A loop glutamate, approached by both antibody chains, is the most distinctive residue of this site on a DUF433 domain-containing protein from unclassified Acidobacteriota. The binder is an antibody Fv, with its heavy chain (HC) and light chain (LC) each numbered sequentially. All structures and binding effects here are computed predictions, not measurements.

Target: MSQATTTVPLSTDEAGVLRVAGTRVSLDSVIYAFLEGATPEEIAQAFPTLDLAAIYSVLGYYLQNRAEVEQYLEQRKVEREELRKEIESRFNPQGLRERLLARKNI

Starting Fv: VH: EVQLVQSGAEVKKPGESLRISCKGSGYGLTFLPIEWVRQMPGKGLEWMGDILLVNSATNYSPSFQGHVTISADKSISTAYLQWSSLKASDTAMYYCARIDGKSRTAFAYWGQGTLVTVSS VL: DIVMTQTPLSLPVTPGEPASISCKSSQSLFYSDYGKYALTWYLQKPGQSPQLLIYWASKRASGVPDRFSGSGSGTDFTLKISRVEAEDVGVYYCQNSRTHNRTFGQGTKLEIK

Backbone model:
Amino acid sequence: MSQATTTVPLSTDEAGVLRVAGTRVSLDSVIYAFLEGATPEEIAQAFPTLDLAAIYSVLGYYLQNRAEVEQYLEQRKVEREELRKEIESRFNPQGLRERLLARKNI
Amino acid sequence: EVQLVQSGAEVKKPGESLRISCKGSGYGLTFLPIEWVRQMPGKGLEWMGDILLVNSATNYSPSFQGHVTISADKSISTAYLQWSSLKASDTAMYYCARIDGKSRTAFAYWGQGTLVTVSS
Amino acid sequence: DIVMTQTPLSLPVTPGEPASISCKSSQSLFYSDYGKYALTWYLQKPGQSPQLLIYWASKRASGVPDRFSGSGSGTDFTLKISRVEAEDVGVYYCQNSRTHNRTFGQGTKLEIK
């Protein structure tokens, strides 16, 4: 019996955003947490809807397919930046930076 | 530039099997699903389902679940729509389509269509 | 499933005159992640594949002339053409794009009188 390669646990939502293991957690969130130095175990604590096996599977896929995944993430970054600017034009943006820094430091 | 190229028209009899194809090219093909849309003669558009090429994950319209099979071959960037036993009511134009990151939820790219005619 | 209802189904228009097409959904099309309504308009010209016209209820796709505009919120949406031209002939479809089960309106056939 050959070692079966399981499919990476990804799906798209209606807007084409890659979500992990049937949850609403984006591929972006998992990969960026990893790149900021979080271990898979720390990522599981930050995203309790994900089990550890899904996190390792996604990170393994990323490490084997860096160029493809990073191209996807770069396009997503552009789209997210445009959405952020649109939201900030409708809402008070002053608290957002502070919330992000507080989560990173805490 | 052509993003989605579909297989040619088909003339079939009831009870026969059929697989039609949609070959994609361009950015994001692995990570953006290929969508299938039916248009019966003289009728409107109906979303049938989609497939994500990276892992063959599918979503089906409830109206088409169990009536067609959507599959893919990632190695050749191709999605398939398949019937195990065609009916006369399957006579229609079939389009593939794809979202992009700018429109997000909207079908920005469409194939040229595949006409399937099922008659006895 | 979200039912999409278009009116009118047939729309004869004199060239140079405005046109308006209504689309109503059975449920709100608000997509909270984006703060927008996921309502899409397509045009299918005679003998052609459908083409994207309007997305997020009001955004024009690339290359779409500014005589086309979309509006609406909640469950009620409108496509307007400020001055109909001969090239605008075809069938217009609205689409629920908020859910995986994307559903279309019946279509509105626009014809030149």

That glutamate is target Glu14, initially hydrogen bonded by LC Tyr31 and, through its backbone, by LC Arg102. HC Phe31 lies among target Leu18, Tyr61, Val69 and Tyr72, while the LC reaches a helix bearing target Glu86 and Arg90. Each step mutates the template, meaning the best design so far, and is compared with it.

Step 1 is HC Leu52Thr + HC Asn55Gln + HC Thr105Asp + LC Tyr31Leu, and the modelled interface deteriorates sharply. No reliable pose emerges. In the template, HC Leu52 covers target Thr12 and Leu18, HC Asn55 bonds to the backbone of target Val8 and Leu10, and the other two residues flank target Glu14. An aspartate beside that glutamate could be repelled, but the mutations cannot be judged separately.

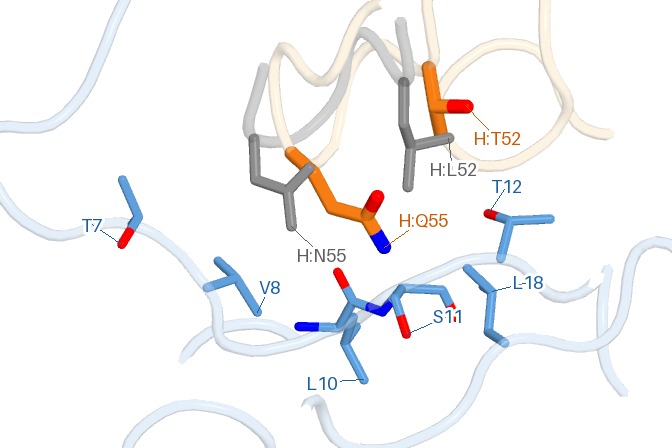
HC Asn55Gln and HC Leu52Thr near target Val8, Leu10, Thr12 and Leu18, with old side chains gray, new ones orange and target residues blue. Each close-up shows one of several predicted models, with close polar atoms joined by dashes; some don't hold up in repeat predictions, and the text doesn't count them.

Step 2, HC Thr30Ile + LC Asn101Pro, is predicted to be severely damaging. The complex cannot be placed with confidence. Isoleucine lacks the hydroxyl that HC Thr30 offers target Glu68. LC Asn101 has no consistent target contact, but a proline there might distort CDR-L3.

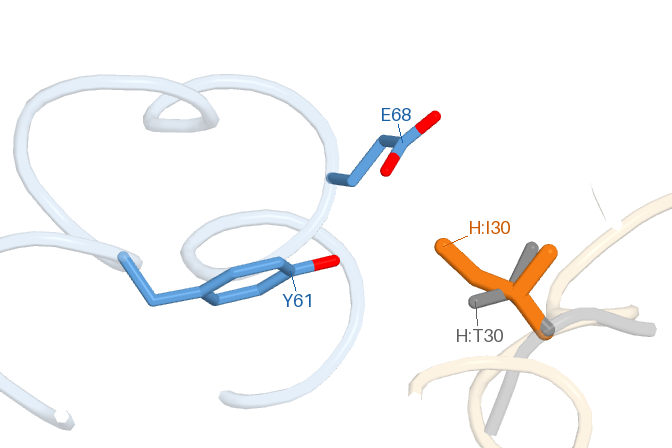
HC Thr30Ile beside target Tyr61 and Glu68.

Step 3, HC Gly28Leu, is computed to be highly favorable. The glycine in CDR-H1 makes no lasting contact, whereas leucine rests against target Gln71 and Tyr72, and neighboring HC Tyr27 gains a hydrogen bond to target Gln75. The likely benefit is that a nonpolar side chain covers unused helix surface. This variant becomes the template.

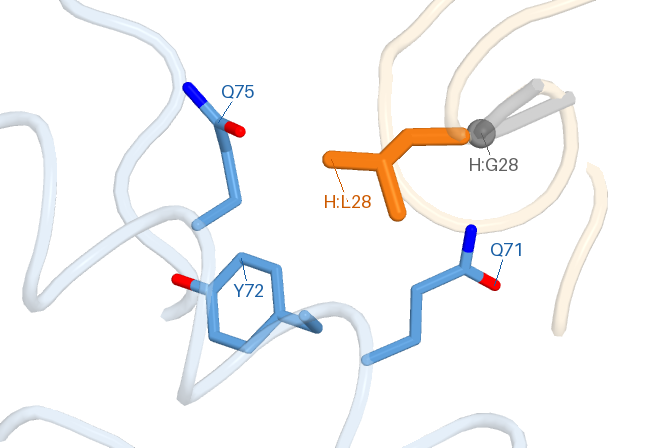
HC Gly28Leu with target Gln71, Tyr72 and Gln75.

With step 4, LC Lys36Gln, the modelled interface deteriorates. The lysine's salt bridge to target Glu86 becomes a neutral hydrogen bond. Since the partner stays the same, the charge itself seems to matter at this CDR-L1 position.

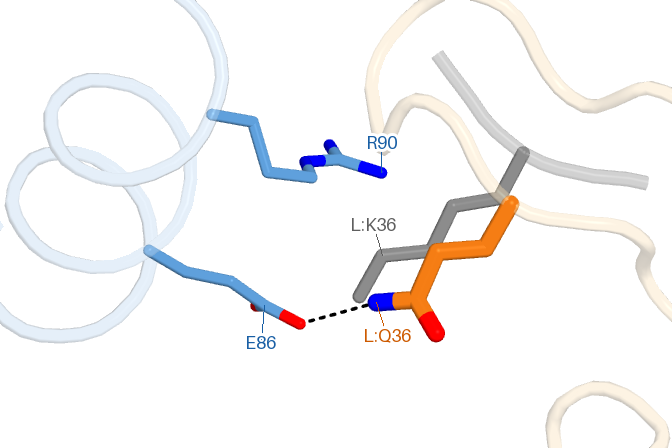
LC Lys36Gln near target Glu86 and Arg90.

Step 5, HC Pro33Glu + HC Leu52Asp + LC Tyr31Leu + LC Arg102Asn, is greatly inferior by the score. No dependable pose is found. The HC mutations put acids where nonpolar side chains meet target Thr12 and Leu18, and burying charge is usually costly. The LC mutations also replace residues that contact target Glu14, so the cause is unresolved.

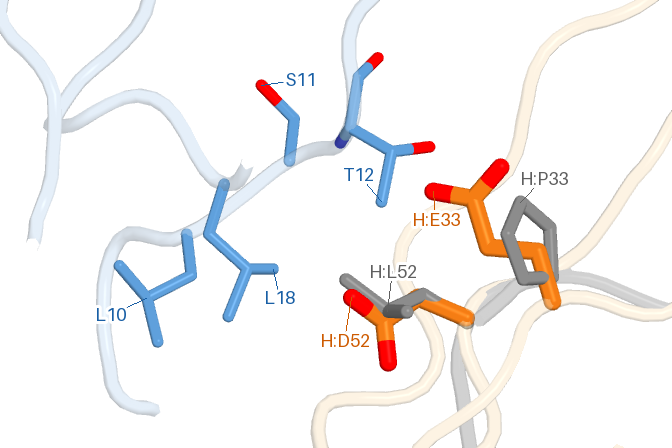
HC Leu52Asp and HC Pro33Glu, laid onto the template's pose, with target Leu10, Ser11, Thr12 and Leu18.

Step 6 tries HC Leu28Trp + LC Lys59Arg, which is computed to be strongly unfavorable. Tryptophan keeps leucine's contacts with target Gln71 and Tyr72 and reaches Gln75, while arginine turns a faint contact with target Glu86 into a salt bridge. However, HC Tyr27 loses its hold on target Gln75, and LC Tyr31 leaves target Ala15. The indole may crowd its neighbor, though the contacts hardly explain so large a drop.

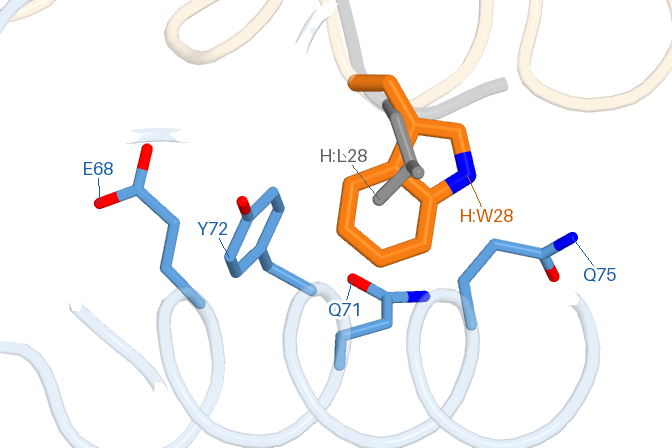
HC Leu28Trp against target Glu68, Gln71, Tyr72 and Gln75.

In step 7, LC Gly35Glu + LC Ser97Gly, the modelled interface improves. Where the template's glycine has no stable contact, glutamate lies along target Ile87 and engages target Arg90 through a salt bridge and a backbone hydrogen bond. LC residue 97 only grazes target Glu14 before and after. The glutamate is the likelier contributor, though it is not tested alone, and both mutations enter the template.

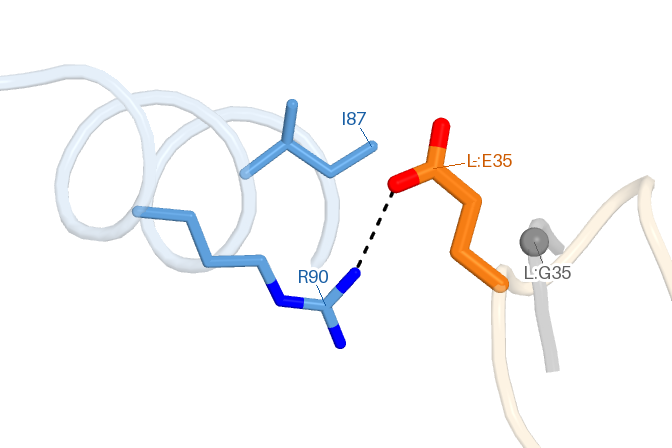
LC Gly35Glu with target Ile87 and Arg90.

Step 8, HC Tyr27Phe + HC Leu52Ile + HC Arg104Gln + LC Tyr34Trp, is predicted to be damaging. The pose shifts. In CDR-H3, HC Arg104 had a salt bridge to target Glu79 and bonds to the backbone of target Ala15 and Gly16; glutamine instead bonds to target Tyr72 and the Leu18 backbone. The tryptophan settles by target Val17 and Arg76. Phenylalanine cannot bond to target Gln75, isoleucine retains only target Ser11, and HC Leu28 leaves its helix patch. The new contacts apparently fail to repay these losses.

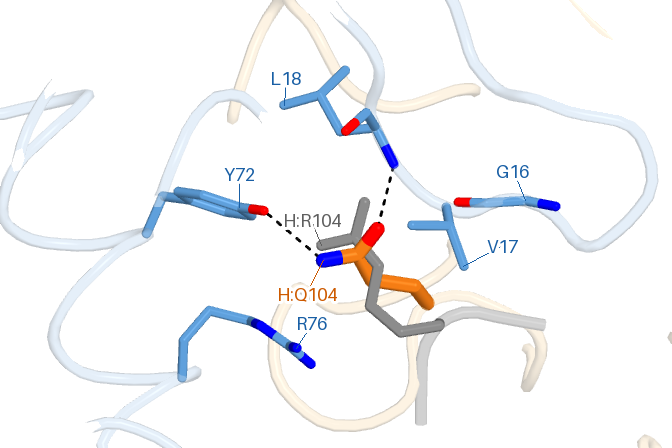
HC Arg104Gln with target Gly16, Val17, Leu18, Tyr72 and Arg76, the old binder laid onto the new pose.

Step 9, HC Thr30Ile + HC Ala57Val + LC Glu35Gly + LC His100Arg, is inferior by the score. Restoring glycine removes the salt bridge to target Arg90, and isoleucine gives up the bond to target Glu68. The arginine trades histidine's contact with target Asp13 and Glu14 for a bond to the target Thr12 backbone, while valine adds little. The result fits a useful role for LC Glu35 without isolating it.

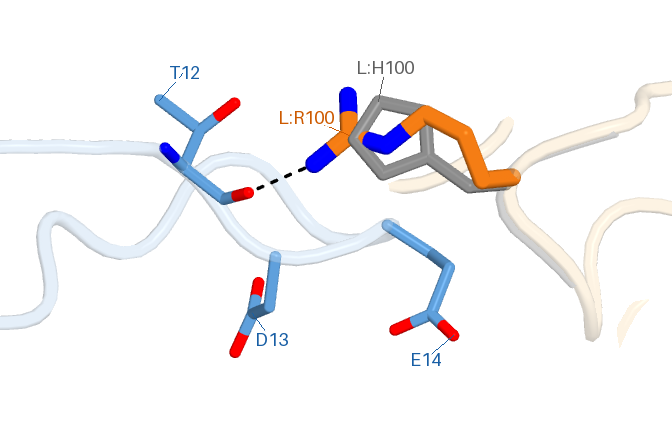
LC His100Arg near target Thr12, Asp13 and Glu14.

For step 10, HC Asn55Asp + LC Tyr34Gly, the prediction is heavy damage. The pose becomes uncertain. Asparagine's amide can donate hydrogen bonds to the backbone at target Val8 and Leu10, which a charged aspartate side chain cannot. Glycine also removes the ring lying over target Ala15, and either loss could matter.

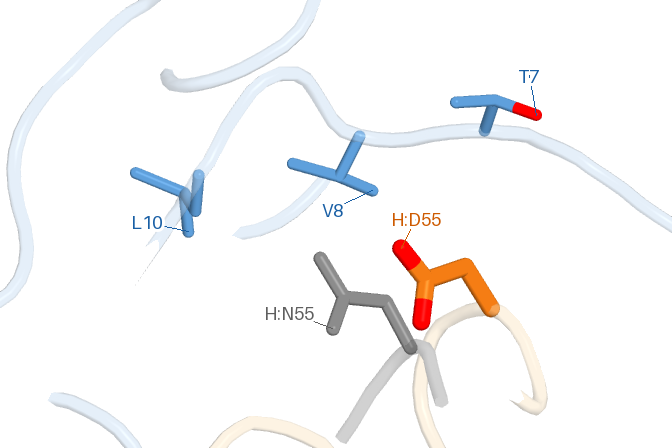
HC Asn55Asp beside target Thr7, Val8 and Leu10.

Step 11 brings HC Ile99Val + LC Arg98Gly, and the modelled interface deteriorates badly. Glycine erases the salt bridge from CDR-L3 to target Glu14, while valine loses only a marginal contact with target Ala15 and Gly16. The arginine is the more plausible cause, although bonds from HC Thr30 and HC Arg104 also disappear.

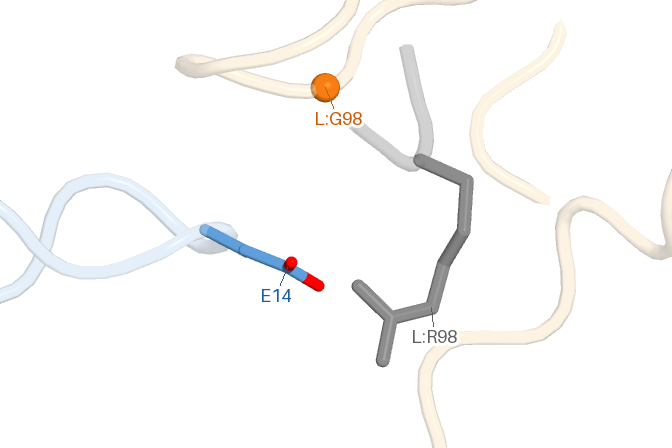
LC Arg98Gly and target Glu14, the old binder laid onto the new pose.

Step 12, HC Thr30Asp + HC Asn55Ser + LC Tyr34Leu + LC Glu35Asp, is computed to be unfavorable. HC Asp30 sets a negative charge beside target Glu68 in place of a hydrogen bond. Serine keeps the backbone bond to target Leu10 but misses Val8, and leucine loses target Ala15. The shorter LC Asp35 still pairs with target Arg90 but no longer reaches Ile87. Several small losses may be adding up.

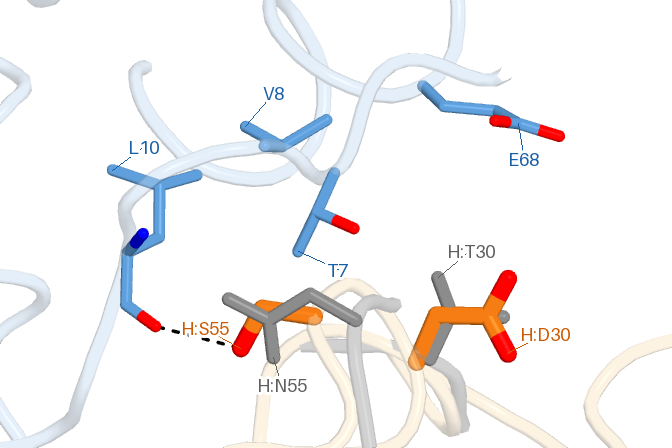
HC Asn55Ser and HC Thr30Asp with target Thr7, Val8, Leu10 and Glu68.

Step 13, HC Pro33Tyr + LC Arg98Tyr, proves much inferior by the score. No trustworthy pose results. A large ring may not fit where the compact proline meets target Thr12, and tyrosine cannot reproduce arginine's salt bridge to target Glu14.

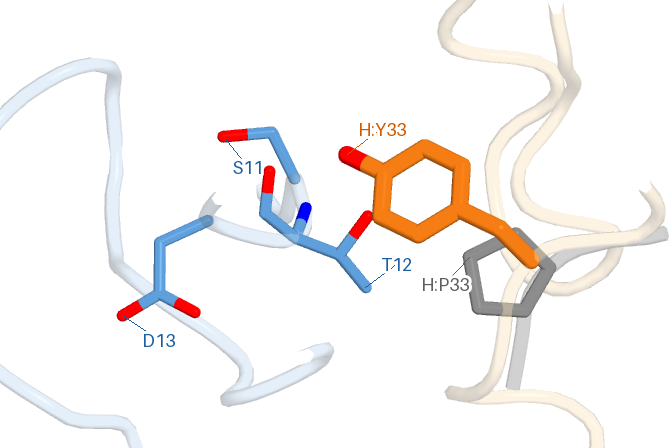
HC Pro33Tyr, laid onto the template's pose, near target Ser11, Thr12 and Asp13.

Step 14, HC Leu28Tyr + HC Asn55Trp, is predicted to be very damaging. The binder's placement is unreliable. Both mutations add aromatic bulk, one where leucine lies on target Gln71, Tyr72 and Gln75, the other where a small amide bonds to the target backbone. Crowding is plausible at either spot.

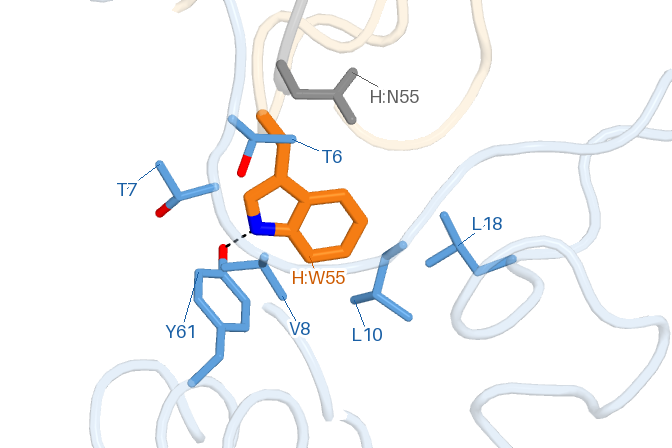
HC Asn55Trp among target Thr7, Val8, Leu10, Leu18 and Tyr61.

Step 15, HC Tyr27Asn + HC Leu32Tyr + HC Val54Leu + LC Lys36Arg, is predicted to be advantageous. HC Tyr32 supplies the hydrogen bond to target Gln75 formerly made from position 27, where asparagine now bonds to target Gln71. HC Leu54 keeps valine's contact with target Tyr61 and adds Leu10. LC Arg36 preserves the salt bridge to target Glu86, despite sitting near the like charge of target Arg90. HC Thr30 loses its bond to target Glu68. No single mutation can be credited, and all four join the template.

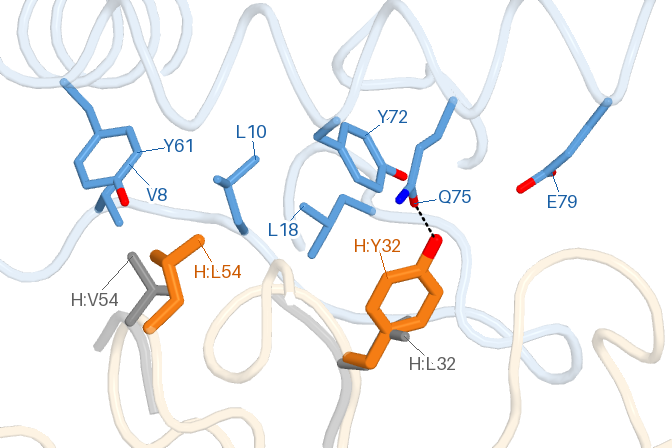
HC Val54Leu and HC Leu32Tyr with target Leu10, Tyr61, Tyr72 and Gln75.

Step 16 tests HC Thr30Ile alone, and it is predicted to be tolerated, with essentially no change. Threonine by now only brushes target Glu68, and isoleucine only brushes target Glu68 and Tyr61. With the hydrogen bond already gone, there seems little to lose, which need not hold for steps 2 and 9. The template is kept.

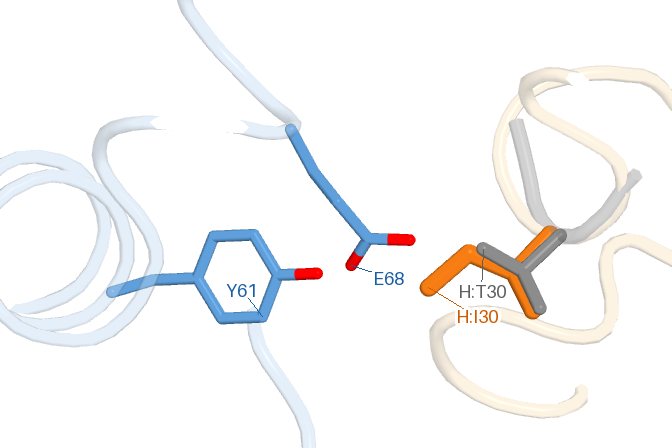
HC Thr30Ile near target Tyr61 and Glu68.

Step 17, LC Arg102Gln, is computed to be about neutral. Glutamine drops the hydrogen bond to the target Glu14 backbone, and HC Leu28 loses contact with target Gln75. Neither appears essential here, and the template stays.

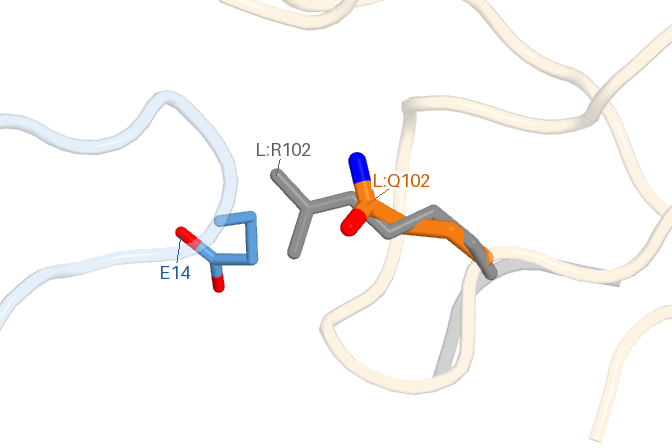
LC Arg102Gln beside target Glu14.

The best design overall is the one from step 15, far superior to the start by the score and with a confidently predicted interface. It carries HC Tyr27Asn + HC Gly28Leu + HC Leu32Tyr + HC Val54Leu + LC Gly35Glu + LC Lys36Arg + LC Ser97Gly.

Final Fv: VH: EVQLVQSGAEVKKPGESLRISCKGSGNLLTFYPIEWVRQMPGKGLEWMGDILLLNSATNYSPSFQGHVTISADKSISTAYLQWSSLKASDTAMYYCARIDGKSRTAFAYWGQGTLVTVSS VL: DIVMTQTPLSLPVTPGEPASISCKSSQSLFYSDYERYALTWYLQKPGQSPQLLIYWASKRASGVPDRFSGSGSGTDFTLKISRVEAEDVGVYYCQNGRTHNRTFGQGTKLEIK

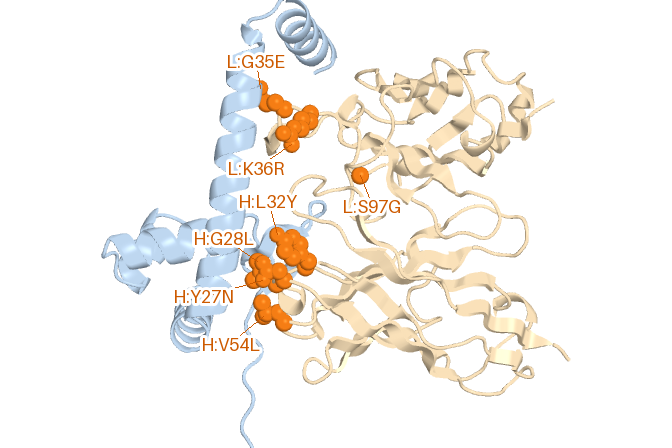
The final complex, with the target pale blue, the binder pale orange and side chains that differ from the start as orange spheres.

The predictions favor a medium-sized nonpolar side chain at HC 28 against target Gln71 and Tyr72, the clearest single gain. The best model places hydrogen-bonding groups at HC 27 and 32 for target Gln71 and Gln75. It covers the patch around target Leu10, Thr12, Leu18, Tyr61 and Tyr72 with HC Phe31, Pro33, Leu52 and Leu54, and uses HC Asn55 to bond to the adjacent backbone.

They also favor matched charges: a positive residue at LC 36 for target Glu86, arginines at LC 98 and HC 104 for target Glu14 and Glu79, and glutamate at LC 35 for target Arg90 and Ile87. Only the first is supported by a single mutation. HC 30 and LC 102 each tolerate the one substitution tried alone in the final template.

On the weaker evidence of combined mutations, the predictions argue against large aromatics at HC 28, 33 and 55, acids facing the nonpolar patch or target Glu14 and Glu68, and replacing HC Asn55 or the tyrosines at LC 31 and 34.